Nanobody edits against an Afipia 2'-5' RNA ligase

The site on this 2'-5' RNA ligase, from a bacterium of the genus Afipia, posed a problem of mixed chemistry. Aromatic rings and prolines lay among acidic, basic and hydroxyl-bearing side chains, many of them on loops. A binder had to cover the greasy surfaces without stranding the polar groups beside them, which give up water when buried. The binder here was a nanobody (VHH) of 120 residues. Every structure and binding outcome described below was predicted by computation, and none was measured.

Target sequence: MAVFMRNSPLQLPLAFEHPLADDFVFFALLPPRESCPAIIELAKRCRADLGLRGAVFAPDRFHVSLHGFGPYSGLPGDVVAMARTAAASISAPVFDVVFDRAVSFWTKRPRRPFVLRAGGDVVALSAFHRTLGLALTRSGLSRVNSHFTPHMTLLYDRVLVPEHEIETMRWTVREFVLIHSLQGQTRYIELGRWPLQDC

Starting nanobody: QVQLQESGGGLVQPGGSLRLSCAASGSLSENYTMGWYRQTPGNQRELVATIDHIGYINYADSLKGRFTISRENAENTVYLQMNSLKPEDTAIYYCKYSGVDPDIEIEYYWGQGTQVTVSS

The predicted pose of the binder on its target:
């Protein structure tokens, strides 16, 4: 998160390399607002129990990433238009996200994501990811990314935590969103939101 | 980490052509953009061209038609074909890799730069 302020401390006029803004666009599943207090409480408990020091994400930063595009220099209107077209074409049933494991993902930097994930089968979530990928291809975004590791980041830390069981975190996915992320800023900008279908 | 190997710079006469290449190696992200920036002394680096993992290309407006970026997926290599070179194209050309990790964090890597000199 200090990364969002990677302007030099005083942002000198001739030193622009680190504060260069880059745009990333991605589809995501957001936990419902009513689930966020439980997610925060779980994150705080894990942090205390495991000796982690990272700040827990603000509620509006929690998400499960799906397909992404970029990064770009400037938000490309045609990529966004194709993504919106794909999203609007989807008719898919609601499904549950179920996370019952926590783990750190390894990264080379000592700022490693501590995440929730599923220990078992993620059939419905994987099927939705695939459905969205096919719709994106039909809209003109030609890459179909079959690699999908569903997770939700709670915080970053230096400590690597091996995978372990947690009290199950569950919610029903009733909609999906398209988000614009600008490097060096802490907020996400919503570009669109589409419902799933009750069965 | 990502390492970038640039090549193809050098001295050329006005109206000539050069082809720059940049090969990325290491732990590459699934979503990444590569491209070229150039810099003259006393000025900021300026965009030349970028290409992302799905092939979306962006050019600086002033360079359209003369420069072409392309990508060879098998080797994670991008090329910049520079035609009709002018003395004002003289600069250090830098390859940039911008990758996105699973948490929507963007990491940047720069090449060491390759000199392009258009004689005058």

Residues are numbered sequentially along each chain, without an antibody numbering scheme. Each mutant was built from the incumbent, the best design up to that point, and compared with it.

Mutant 1. The edit H53D replaced a CDR2 histidine that only grazed the target's Gly68, Phe69, Gly70 and Arg143. Computed binding went down sharply, and the starting design remained the incumbent. The model could not place the mutant with confidence, so there were no new contacts to read. An acid near Arg143 might have formed a salt bridge, but it may instead have lost water against Phe69 and the neighboring backbone without finding a partner.

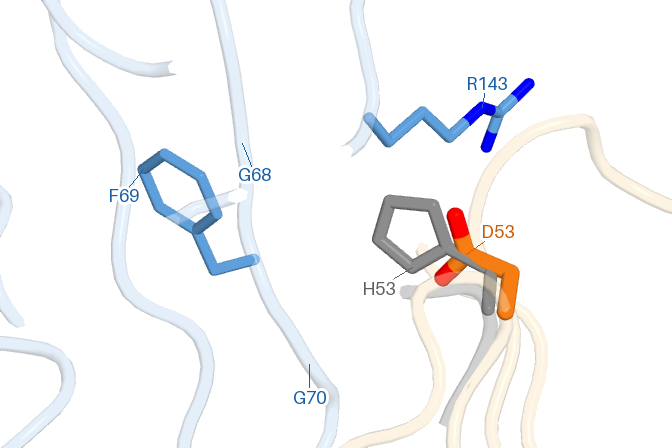
H53D overlaid on the incumbent's pose near the target's Gly68, Phe69, Gly70 and Arg143, with the old side chain gray, the new one orange and target residues blue. In every panel, a dashed line is a polar contact in that particular model; only those that persist from model to model count as bonds in the text.

Mutant 2. Y108F removed the hydroxyl from a CDR3 tyrosine that hydrogen-bonded to the target's Asp22. By the model, this mutant was less likely to bind, and it was set aside. The pose shifted and Phe108 packed against the target's Gln183, while the binder's Tyr37 and Ile106 reached the target's Leu20 and Phe24, respectively. The added packing apparently did not make up for the lost bond to the carboxylate.

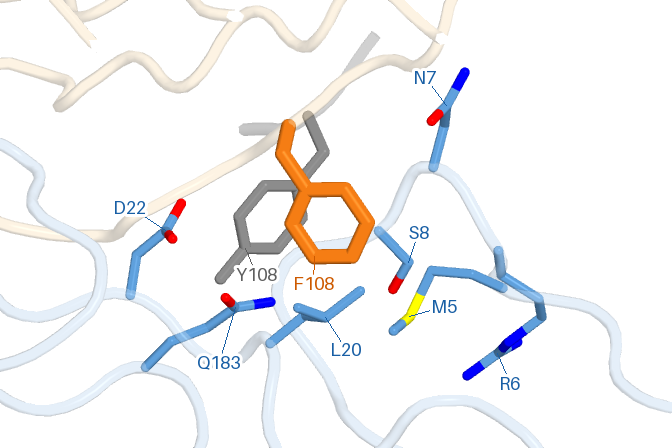
Y108F with the target's Leu20, Asp22, Gln183 and residues Met5 to Ser8.

Mutant 3. In CDR2, Y56A cut a tyrosine back to a methyl group. Its ring had rested against the target's Tyr72, Pro76, Asp78 and Val79, and it had also hydrogen-bonded to Asp78. The result was a steep drop in computed binding, so the incumbent stayed. No reliable pose emerged. Alanine was probably too short to cover this broad, largely nonpolar patch.

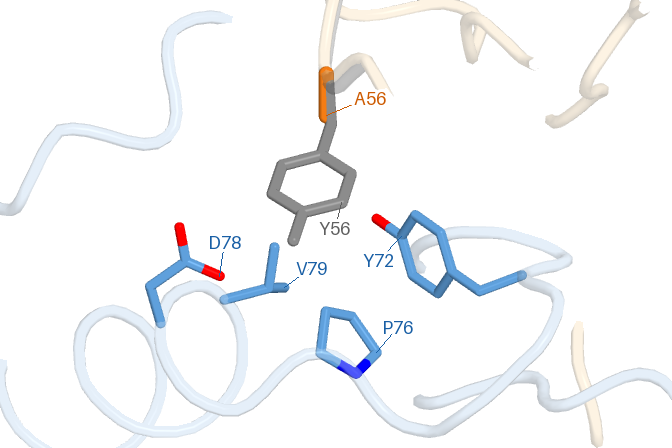
Y56A overlaid on the incumbent's pose beside the target's Tyr72, Pro76, Asp78 and Val79.

Mutant 4. Y109R put arginine in place of a CDR3 tyrosine that made only slight contact with the target's Lys108. The model judged the mutant far less likely to bind, and the edit was dropped. Its placement on the target was uncertain. A positive charge beside the target's Lys108 and Arg109 may have been repelled, though losing the ring could also have disturbed the binder's own loop.

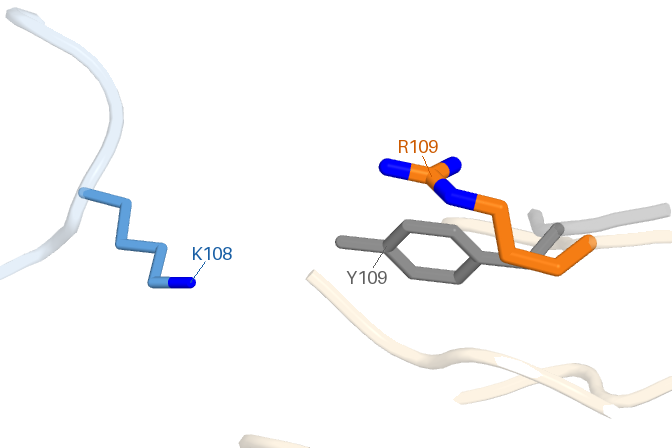
Y109R and the target's Lys108.

Mutant 5. Y32F took the hydroxyl off a CDR1 tyrosine that brushed the target's Gly70 and Pro71. Computed binding stayed about level, and the incumbent was kept. Phe32 made the same faint contacts, which suggested that the hydroxyl had contributed little.

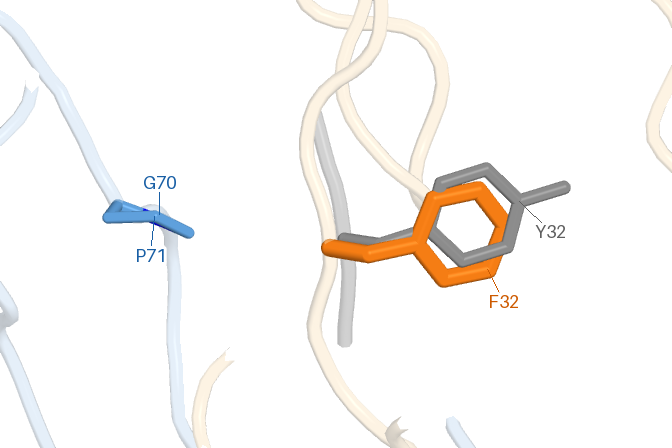
Y32F next to the target's Gly70 and Pro71.

Mutant 6. S98A changed a CDR3 serine that packed against the target's Pro71. Computed binding went up, and this mutant became the incumbent. Ala98 made lighter contact with the proline, while further along the loop the binder's Asp103 gained a hydrogen bond to the target's Tyr156. Removing a hydroxyl from beside a nonpolar ring may have lowered the cost of burial, or allowed CDR3 to settle differently.

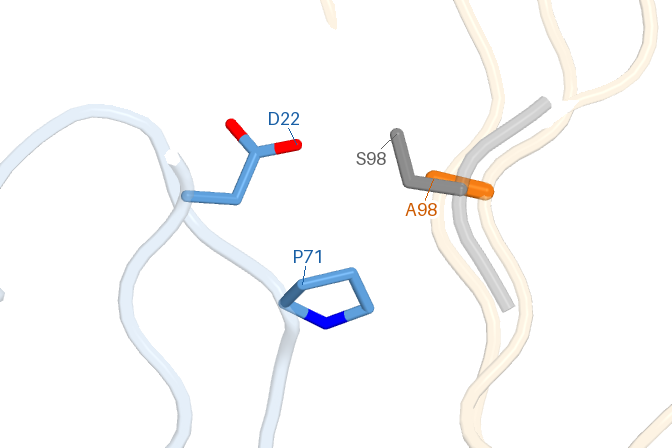
S98A with the target's Asp22 and Pro71.

Mutant 7. A98N placed an amide at the same position, where alanine lightly touched the target's Pro71. This mutant was much less likely to bind, by the model, and Ala98 was retained. The prediction gave no trustworthy pose. Asparagine is larger and more polar than either alanine or serine, and the space beside the proline probably could not accommodate it.

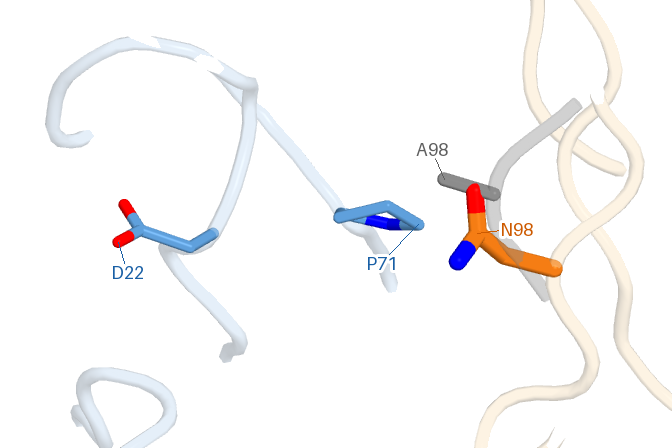
A98N with the target's Asp22 and Pro71.

Mutant 8. Y56W + A98R enlarged two binder residues. Tyr56 had been lying on the target's Tyr72, Pro76, Asp78 and Val79, and Ala98 had been grazing Pro71. Computed binding fell a long way, and neither edit was kept. Trp56 still covered Tyr72, Pro76 and Val79 and hydrogen-bonded to Asp78, while Arg98 formed a salt bridge with the target's Asp22 and a hydrogen bond to Ser73. However, the pose shifted and the binder's Ile54 lost its packing on the target's Arg143. Crowding at position 98 would agree with the asparagine result, but the blame could not be assigned to either edit alone.

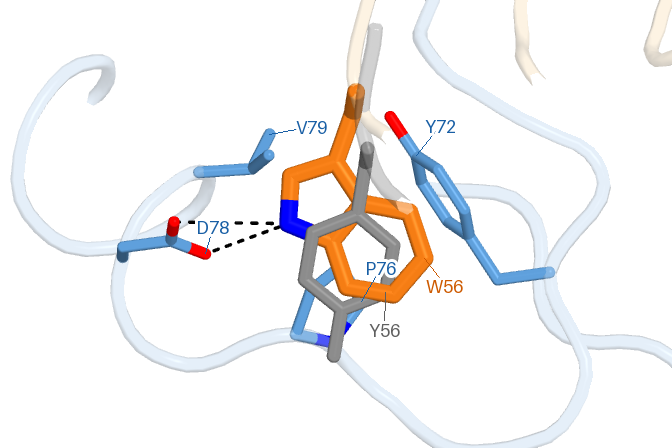
The Y56W edit against the target's Tyr72, Pro76, Asp78 and Val79.

Mutant 9. D52T altered a CDR2 aspartate that both packed against and hydrogen-bonded to the target's Tyr72. The mutant was about as likely to bind as the incumbent, by the model, and did not replace it. Thr52 kept the packing but lacked the hydrogen bond. That bond seemed dispensable, perhaps because it only just repaid the cost of partly burying a charge.

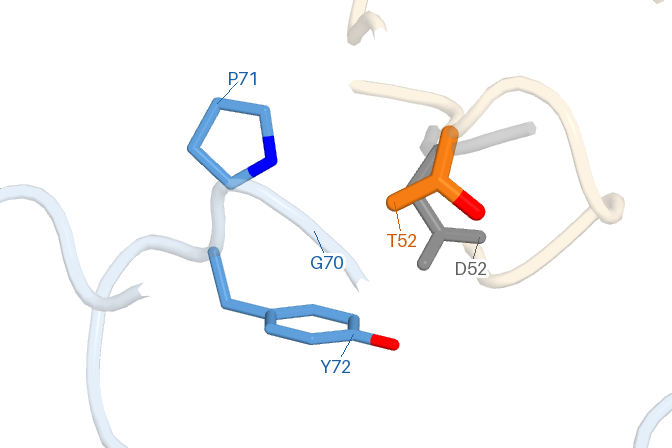
D52T beside the target's Gly70, Pro71 and Tyr72.

Mutant 10. T33L swapped a CDR1 threonine for leucine. The threonine had packed on the target's Pro71 and hydrogen-bonded to its backbone. Computed binding went down heavily, leaving the incumbent in place. The model found no convincing arrangement for the complex. Leucine has no hydroxyl to offer a backbone group, and its extra length may have held the two surfaces apart.

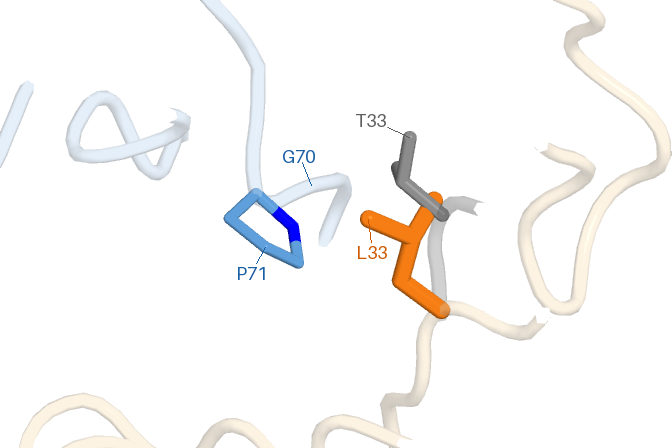
T33L near the target's Gly70 and Pro71.

Mutant 11. T33H put histidine in place of that same threonine, with its packing and backbone hydrogen bond at the target's Pro71. By the model, binding became far less likely, and Thr33 stayed. This complex also lacked a dependable pose. Histidine can form hydrogen bonds, so polarity alone was evidently not enough. Together with the leucine result, this suggested a tight spot suited to a short side chain with a well-placed hydroxyl.

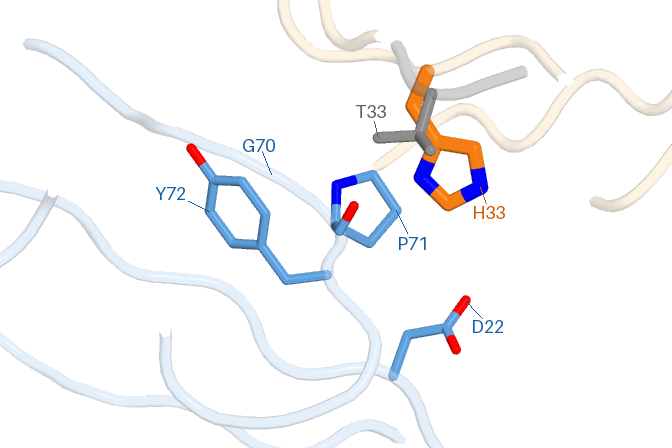
T33H among the target's Asp22, Gly70, Pro71 and Tyr72.

Mutant 12. E105Q neutralized a CDR3 glutamate that formed a salt bridge with the target's Arg109 in the incumbent. Computed binding rose, and the new incumbent carried both S98A and E105Q. Gln105 packed against Arg109, and the binder's Tyr37 and Lys96 gained contacts with the target's Pro19 and Leu20, respectively. An exposed salt bridge is often worth little. Because the binder's Asp101, Asp103 and Glu107 lay in the same loop, removing a charge may also have eased repulsion within CDR3.

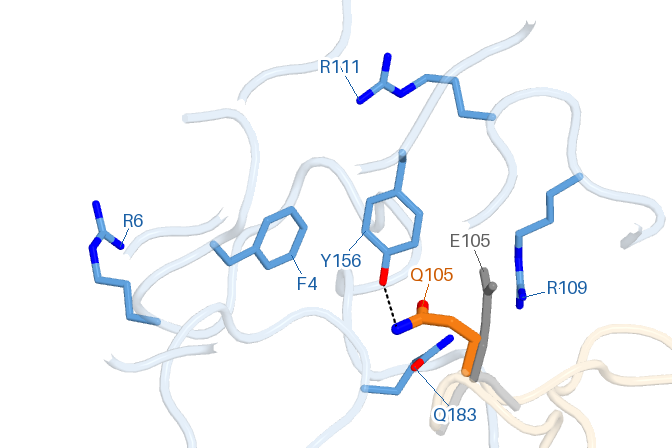
E105Q with the target's Arg109, Arg111, Tyr156, Gln183, Phe4 and Arg6.

Mutant 13. E30N + Q105Y combined edits in CDR1 and CDR3. Glu30 had formed a salt bridge with the target's Arg143, packed on Asn145 and hydrogen-bonded to the backbone of His147, while Gln105 had leaned on the target's Arg109. There was no appreciable change in computed binding, and the pair was not carried forward. Asn30 packed on and hydrogen-bonded to Asn145, and Tyr105 lay against Arg109 and Gln183. The binder's Tyr56 lost its hydrogen bond to the target's Asp78. Either both positions were tolerant, or a gain at one offset a loss at the other.

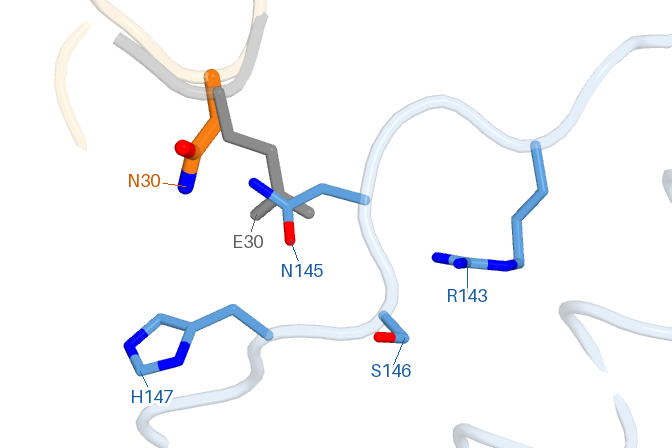
The E30N edit near the target's Arg143, Asn145, Ser146 and His147.

Mutant 14. Y108S kept a hydroxyl at binder position 108 but removed the ring. In the incumbent, this tyrosine packed on the target's Leu20 and hydrogen-bonded to Asp22 and the backbone of Ala21. The mutant proved far less likely to bind, by the model, and was discarded. Ser108 bonded to Asp22 and Gln183, but from a shifted pose. The binder's Lys96 traded its packing on the target's Leu20 for a salt bridge with Asp22, and Tyr37 left the target's Pro19, although Ala98 and Ile106 gained some packing. Since phenylalanine had also fallen short, the position probably needed a hydroxyl held out at the length of an aromatic ring.

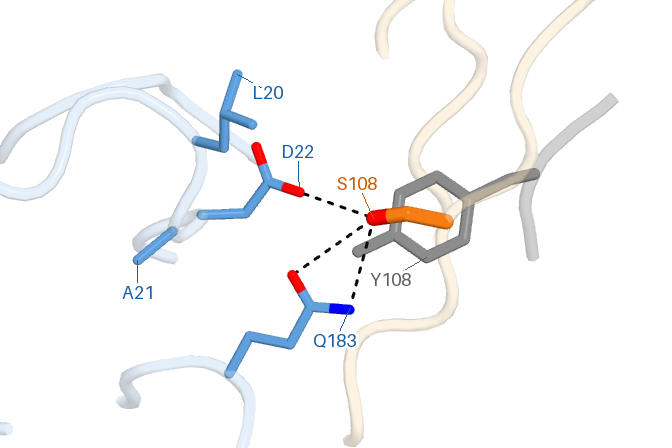
Y108S with the target's Leu20, Ala21, Asp22 and Gln183.

Mutant 15. D103S shortened and neutralized a CDR3 aspartate that packed on the target's Pro113, Thr153 and Tyr156 and hydrogen-bonded to the latter two. Computed binding held roughly steady, so the incumbent continued. Ser103 preserved the bond to Thr153 and the packing on Pro113 and Tyr156. Elsewhere the changes were mixed: the binder's Asp101 lost a salt bridge with the target's Arg109, for example, while Gln105 reached the target's Tyr156. A small hydrogen-bonding group appeared sufficient here, with or without a charge.

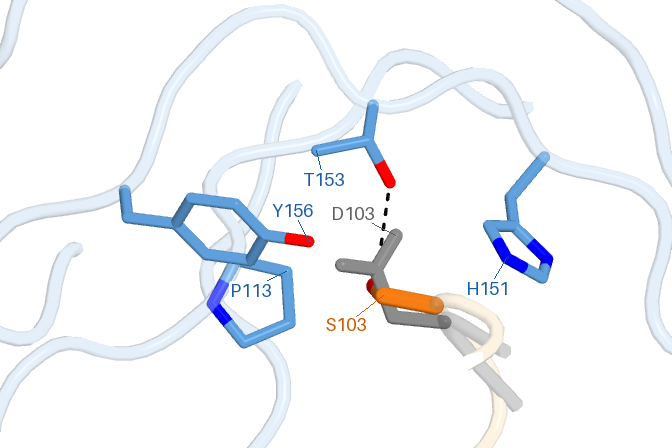
D103S beside the target's Pro113, His151, Thr153 and Tyr156.

Mutant 16. Y56L + D103Y removed an aromatic ring from CDR2 and added one to CDR3. Tyr56 had covered the target's Tyr72, Pro76 and Val79 and bonded to Asp78, while Asp103 had sat against the target's Pro113 and bonded to Thr153 and Tyr156. A large fall in computed binding followed, and both edits were abandoned. The model did not settle on a credible pose. Leucine may have covered its patch poorly, or tyrosine may have overfilled a space that suited aspartate and serine; the mutant could not distinguish these explanations.

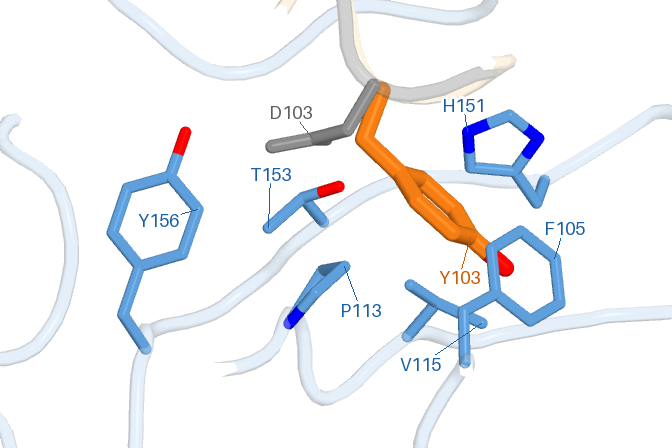
The D103Y edit overlaid on the incumbent's pose among the target's Phe105, Pro113, Val115, His151, Thr153 and Tyr156.

Mutant 17. I54K + A98P changed two residues that made only light contact in the incumbent. Ile54, in CDR2, skimmed the target's Phe69, Leu141 and Ser142, and Ala98 skimmed the target's Ala21 and Pro71. The model made this mutant much less likely to bind, and the incumbent stood. No pose could be trusted. Lysine would have brought a positive charge to a greasy patch near the target's Arg143, and proline could have distorted the base of CDR3. Either might have been responsible.

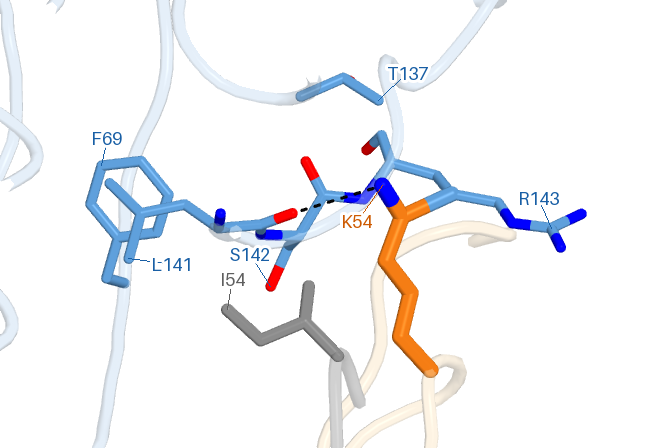
The I54K edit near the target's Phe69, Thr137, Leu141, Ser142 and Arg143.

Mutant 18. Y32N + P102L replaced the CDR1 tyrosine that brushed the target's Gly70 and Pro71, along with a CDR3 proline. That proline packed on the target's Phe105 and made a hydrogen bond through its backbone to His151. Computed binding went up, and the mutant took over as the incumbent. Asn32 remained a marginal contact, whereas Leu102 kept the backbone bond and spread across Phe105, Thr149 and His151. The binder's Asp103 gained a salt bridge with the target's Arg109, although it, Tyr37 and Tyr108 each lost some packing. The wider nonpolar coverage by leucine was a plausible cause, but neither edit was tested alone.

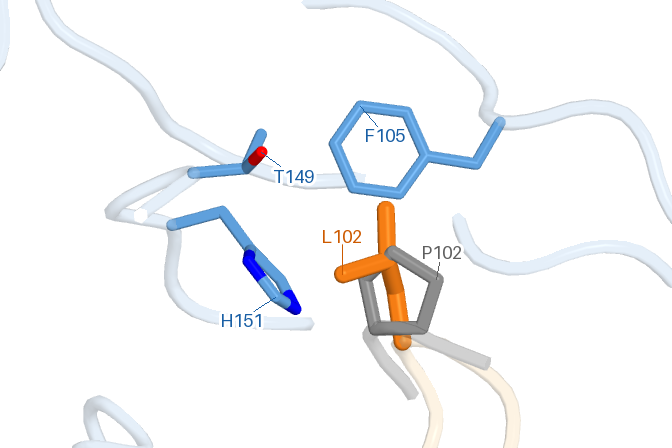
The P102L edit against the target's Phe105, Thr149 and His151.

The best design overall was mutant 18, which differed from the starting nanobody by Y32N + S98A + P102L + E105Q. It was far more likely to bind than the start, by the model, and its interface was predicted with confidence.

Final nanobody: QVQLQESGGGLVQPGGSLRLSCAASGSLSENNTMGWYRQTPGNQRELVATIDHIGYINYADSLKGRFTISRENAENTVYLQMNSLKPEDTAIYYCKYAGVDLDIQIEYYWGQGTQVTVSS

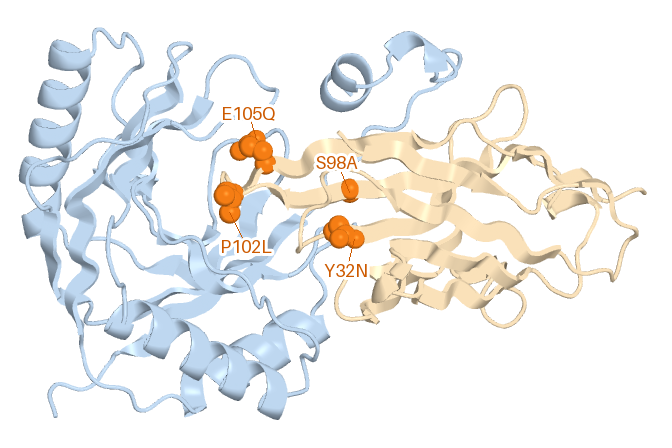
The whole final complex, with the target pale blue, the binder pale orange and the side chains that differ from the start as orange spheres.

For this target, the predictions favored a close fit around its Pro71 and Tyr72. The binder's Thr33 supplied a short hydroxyl side chain for the target backbone, and alanine was the best residue tried at position 98. Tyrosine was favored at binder position 56, to cover the target's Tyr72, Pro76 and Val79, and at position 108, where ring and hydroxyl together reached the target's Asp22.

In CDR3, the predictions favored a small hydrogen-bonding residue at 103, facing the target's Thr153 and Tyr156, and neutral glutamine over glutamate at 105. Leucine at 102 suited the surface around the target's Phe105 and His151, though it was tested only alongside Asn32. The binder's Val100, Ile104 and Ile106 covered the target's Phe24, Phe26 and Pro71 in the final model, but were never varied. Binder positions 32 and 52 tolerated the modest changes tried.

The predictions argued against larger side chains at binder positions 33 and 98, stripping back either Tyr56 or Tyr108, an acid at 53, and arginine at 109 beside the target's basic loop. Light contact did not make a position safe to change, and a salt bridge did not guarantee better computed binding.